Mutational analysis of a minibinder against an anti-sigma factor antagonist

The target is an anti-sigma factor antagonist from Actinomycetes.

Target sequence: MSPLQITVRNAASGPVLGIIGELDHTTAPQLRDLLATLTLQPGQRLVLDLGRMQFCDSSGITALIVARNHALAAQADITLAAVPAHTLRVLHIVGLDQVFRLNPDSQAATQP

Starting binder sequence: DDDDELEEIFKLLVEIVQDMKENGVSKEEIKIIVRVALRRFVLTNGDDDSDEFVDKLWKIIDEFLQ

All structures and binding changes described here are computational predictions, not measurements.

1. The starting binder is the first reference. N23R replaces a loop asparagine that only grazes target R32 and T62. In silico, the mutation looks like a wash and is not kept. The arginine packs against target R32, but repulsion between their positive charges may cancel the benefit.

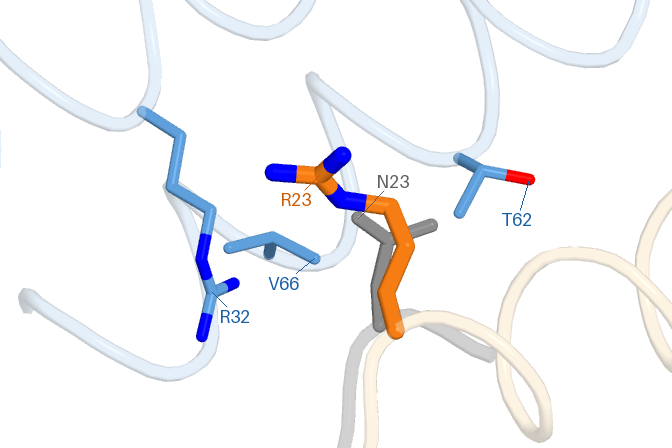
N23R near target R32, T62 and V66, with the old side chain gray, the new one orange and target residues blue. Dashes in these pictures mark polar contacts in a single prediction; the discussion ignores those that don't recur across predictions.

2. V25Y enlarges a loop valine that brushes target V66 and N69, while E29T replaces a helix 2 glutamate salt-bridged to target R68. This sequence is predicted to bind more loosely, so the reference stands. Y25 packs against target V66 and hydrogen-bonds to its backbone and to N69, but T29 finds no lasting partner. Losing the salt bridge may outweigh these gains, although neither mutation is tested alone.

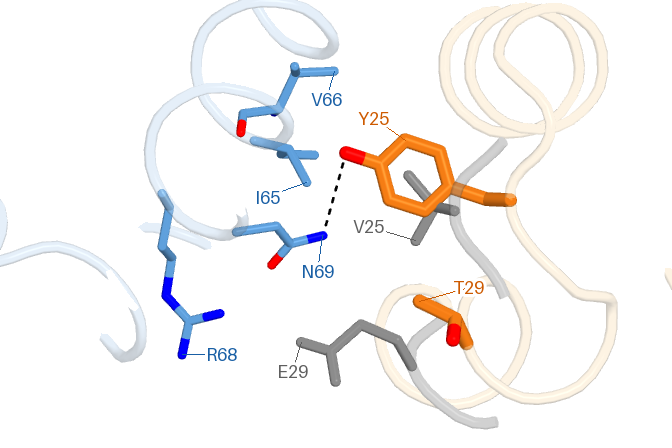
V25Y and E29T with target I65, V66, R68 and N69.

3. A37T alters a helix 2 alanine resting on target G95 and L96. The variant is computed to preserve affinity and is not adopted. Threonine packs against target V94 and hydrogen-bonds to its backbone, while binder I16 loses target L96 and binder V36 loses target Q98. The exchange appears roughly even.

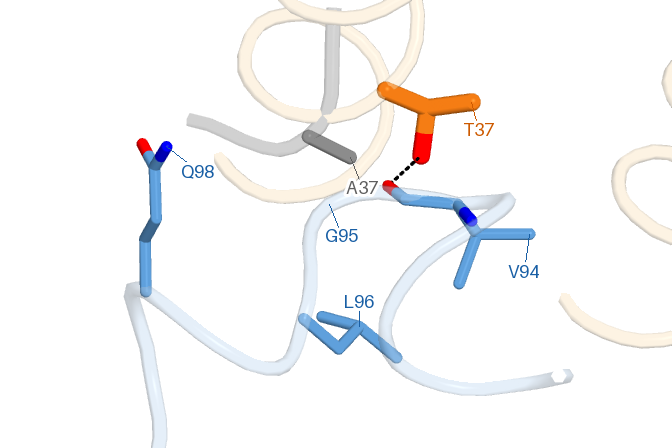
A37T with target V94, G95, L96 and Q98.

4. E15D shortens a helix 1 glutamate that packs against and hydrogen-bonds to target S58. I would call it neutral for predicted binding, and the reference is unchanged. Aspartate scarcely reaches that serine, suggesting that the original hydrogen bond contributes little.

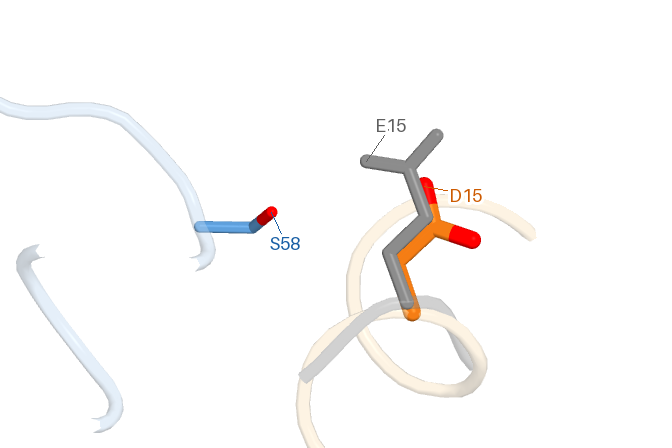
E15D with target S58.

5. M20H replaces a helix 1 methionine lying against target I65, and A37K replaces the alanine on target G95 and L96. In silico, the pair looks like a large downgrade and is discarded. The binder cannot be placed reliably, so contacts offer no explanation. Polar or charged groups may suit these nonpolar sites poorly, but either mutation could be responsible.

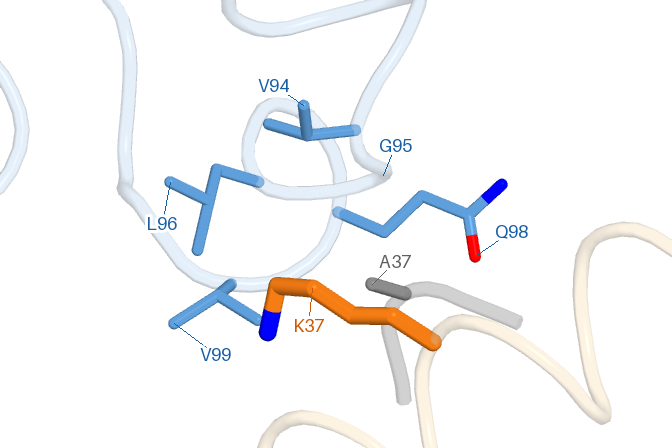
A37K with target V94, G95, L96, Q98 and V99.

6. E15P puts proline in place of the glutamate hydrogen-bonded to target S58. The sequence is predicted to bind more tightly and becomes the reference. Proline hardly meets the serine, yet binder E8 and L12 gain packing against target I93, and binder I16 gains a backbone hydrogen bond with target T62. Since aspartate also gives up the serine bond, without benefit, the gain may come from proline reshaping helix 1.

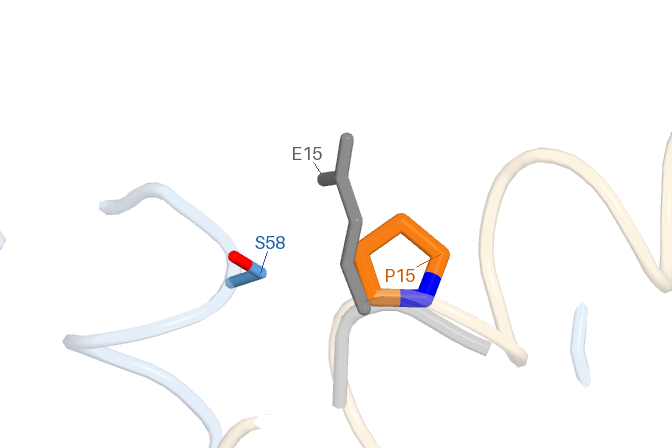
E15P with target S58.

7. L12Y replaces a helix 1 leucine packed against target I93 and V94, while E63R reverses a helix 3 charge with no persistent target contact. The variant is computed to lower affinity and is dropped. Y12 keeps target I93 but trades V94 for V90, and binder R63 remains unengaged. Tyrosine may fit this aliphatic patch less well, though the charge reversal could also matter.

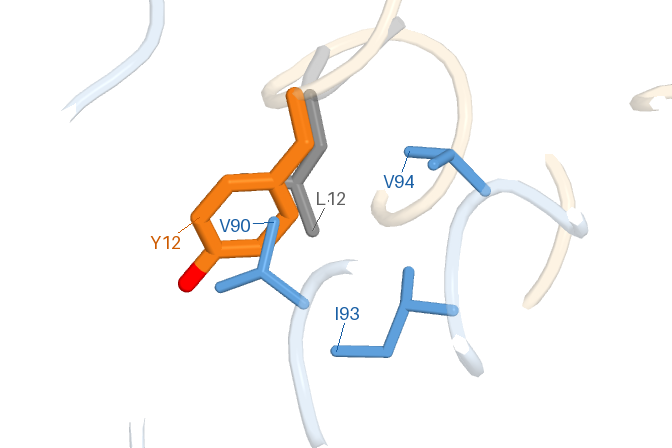
L12Y with target V90, I93 and V94.

8. D2V changes a helix 1 residue without a stable target partner, and N23P changes the loop asparagine grazing target R32 and T62. I would call the pair a winner for predicted binding, and both join E15P in the reference. V2 remains unengaged, whereas P23 packs against target R32 and V66. Binder D19 and M20 gain packing against target S59 and T62, respectively. Proline plausibly stiffens the loop and adds contact without arginine's charge, but its contribution is not isolated.

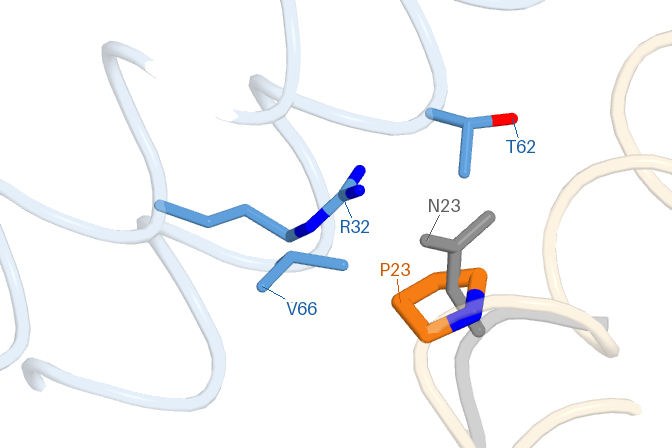
N23P with target R32, T62 and V66.

9. D19S replaces a helix 1 aspartate that hydrogen-bonds to target S58 and S59, including the latter's backbone, and packs against S59 and T62. Alongside it, E29Q neutralizes the partner of target R68. The computed result is a severe downgrade, and the reference stands. No dependable pose emerges, so the effects on these polar contacts cannot be separated.

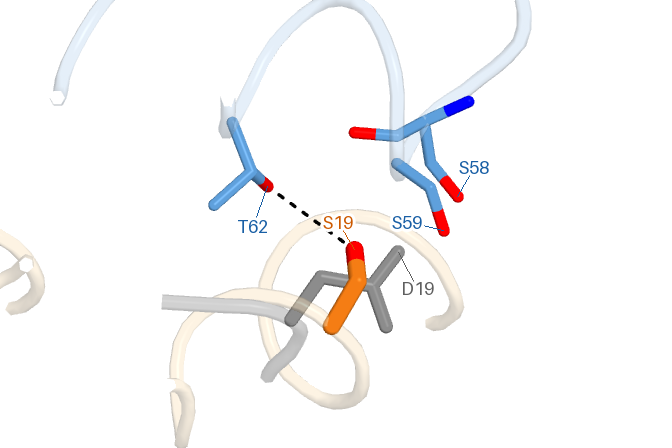
D19S with target S58, S59 and T62.

10. D19S alone changes the aspartate contacting target S58, S59 and T62. This sequence is predicted to bind far more loosely and is rejected. Its placement is again uncertain, but the mutation suffices for a large loss without E29Q. Serine, shorter and uncharged, probably cannot reproduce the carboxylate's hydrogen-bond network.

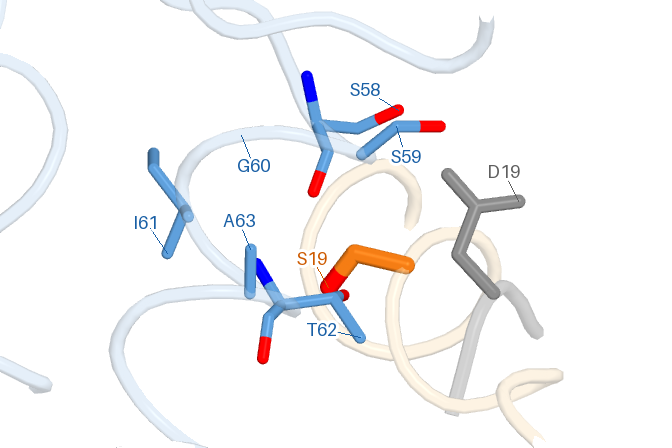
D19S laid onto the reference pose, with target S58, S59, G60, I61, T62 and A63.

11. I9L exchanges a helix 1 isoleucine, packed against target I93, for its isomer. The variant is modelled as strongly affinity-lowering and is not kept. Leucine meets target V94 instead, and its neighbours rearrange: binder L12 moves from target V94 to V90, and binder I16 from target L96 to V94. Branching at position 9 may determine how the helix sits, and a new salt bridge from binder E8 to target R89 does not compensate.

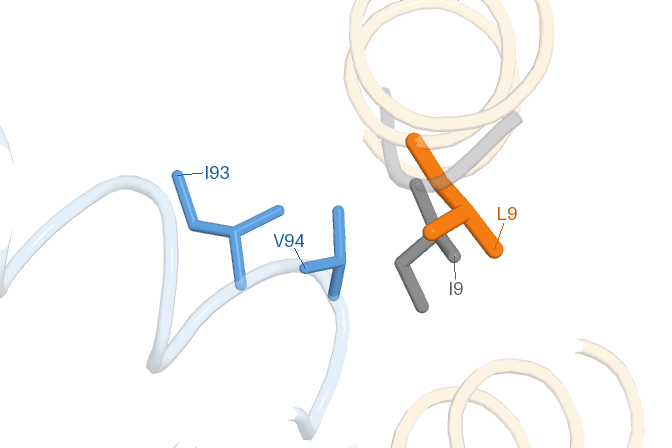
I9L with target I93 and V94.

12. R40K replaces a helix 2 arginine that hydrogen-bonds to the side chain and backbone of target H92, forms a salt bridge with D97 and lies against Q98. V42A trims a nearby binder valine lacking a stable target contact. I would call the pair a heavy loser for predicted binding, and neither is retained. K40 keeps the salt bridge and backbone bond but loses the target H92 side chain, while binder V36 and A37 lose their backbone bonds to target Q98. These losses may explain the decline, though V42A could contribute.

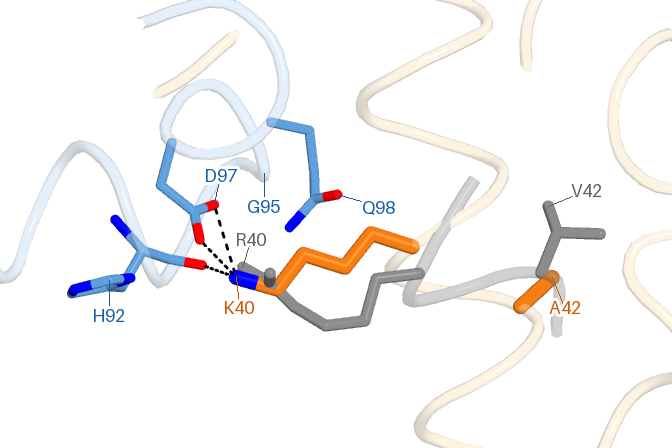
R40K and V42A with target H92, G95, D97 and Q98.

13. R40K alone replaces the arginine engaging target H92, D97 and Q98. In silico, it looks like a large downgrade, leaving the reference in place. Lysine again pairs with target D97 but misses the H92 side chain, and binder A37 loses its packing against target G95 and L96. Positive charge thus seems insufficient, and the site probably favors arginine's broad, hydrogen-bonding guanidinium group.

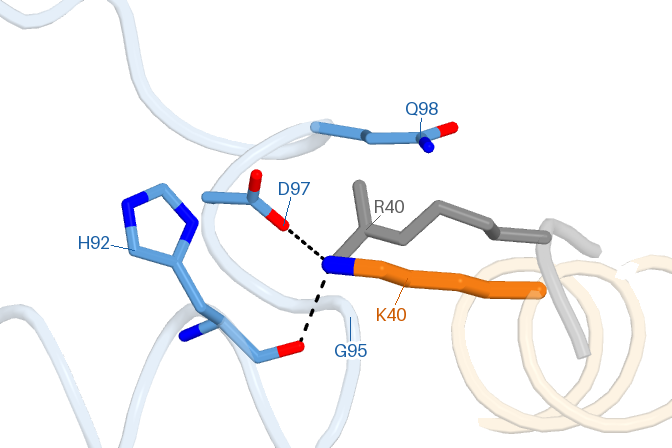
R40K with target H92, G95, D97 and Q98.

14. I16L changes a helix 1 isoleucine that packs against target S58, I61 and L96 and makes a backbone hydrogen bond with T62. D19S accompanies it, replacing the aspartate at target S58, S59 and T62. The sequence is predicted to bind much more loosely and is set aside. L16 exchanges target L96 for V94, while binder S19 bonds to target T62 and the S58 backbone but loses S59. Because D19S is damaging alone, the leucine's share is unclear here.

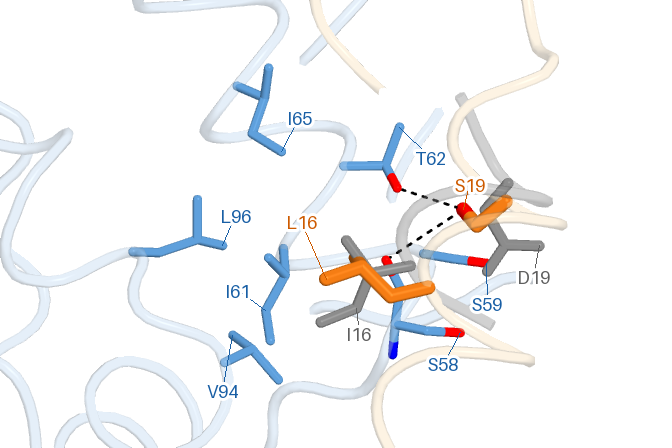
I16L and D19S with target S58, S59, I61, T62, I65, V94 and L96.

15. L12Y and D19S replace the leucine on target I93 and V94 and the aspartate at target S58, S59 and T62. The variant is computed to lower affinity sharply and is discarded. Y12 again shifts from target V94 to V90, and binder S19 holds only target T62. Losing the bonds to the target serines could account for much of the decline.

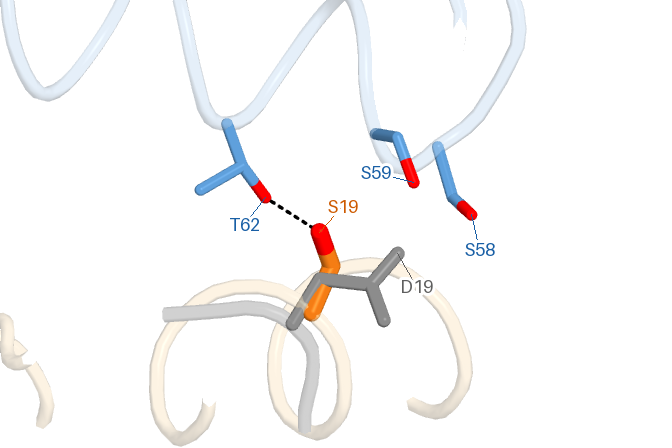
D19S with target S58, S59 and T62.

16. I16L alone replaces the isoleucine contacting target S58, I61, T62 and L96. I would call it a major loser for predicted binding, and the reference holds. Leucine retains target S58 and I61 but loses L96 and the backbone bond with T62, while binder V36 loses target V99 and its bond to Q98. As at position 9, isoleucine's shape seems to matter beyond its hydrophobicity.

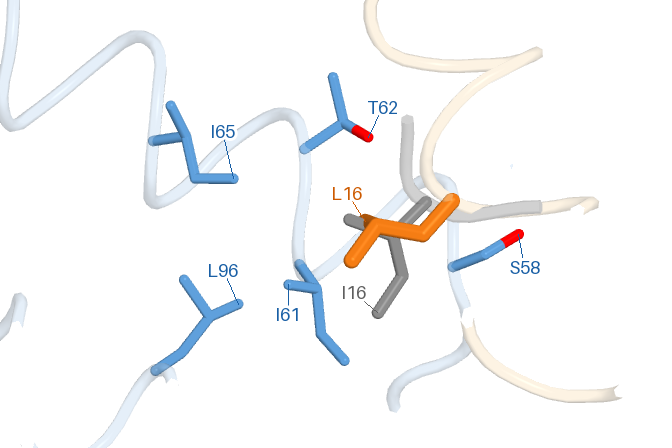
I16L with target S58, I61, T62, I65 and L96.

The best design carries D2V, E15P and N23P. It is predicted to bind far better than the starting sequence, and its interface is modelled with confidence.

Final binder sequence: DVDDELEEIFKLLVPIVQDMKEPGVSKEEIKIIVRVALRRFVLTNGDDDSDEFVDKLWKIIDEFLQ

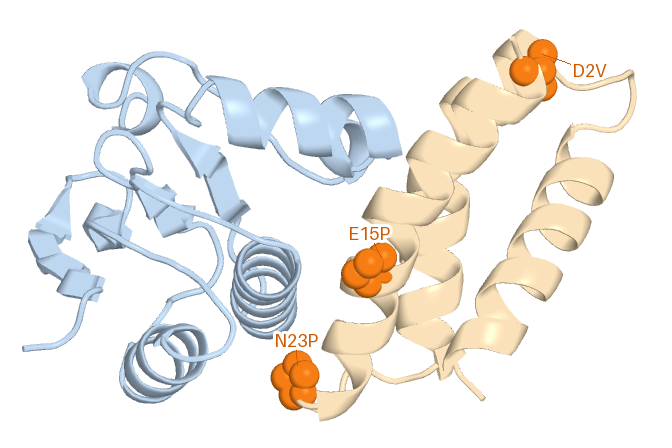
The final complex, with the target pale blue, the binder pale orange and the side chains changed by D2V, E15P and N23P as orange spheres.

The predictions favor a binder whose first helix presents closely fitted nonpolar side chains: I9, L12 and L13 against the target's I93 and V94 patch, I16 against target I61 and L96, and M20 against target T62 and I65. On helix 2, V36 and the small A37 cover target G95, L96, Q98 and V99. The favored polar anchors are aspartate at binder position 19, for target S58 and S59, and arginine at position 40, for target H92 and D97. Glutamate at position 29, opposite target R68, is probably worth keeping, although it is never changed alone. Proline is favored at binder position 15 and, together with D2V, at position 23.

The predictions disfavor serine at binder position 19 and the seemingly conservative substitutions of leucine at 9 or 16 and lysine at 40. On evidence from paired mutations only, they also argue against tyrosine at 12 or 25, histidine at 20 and lysine at 37.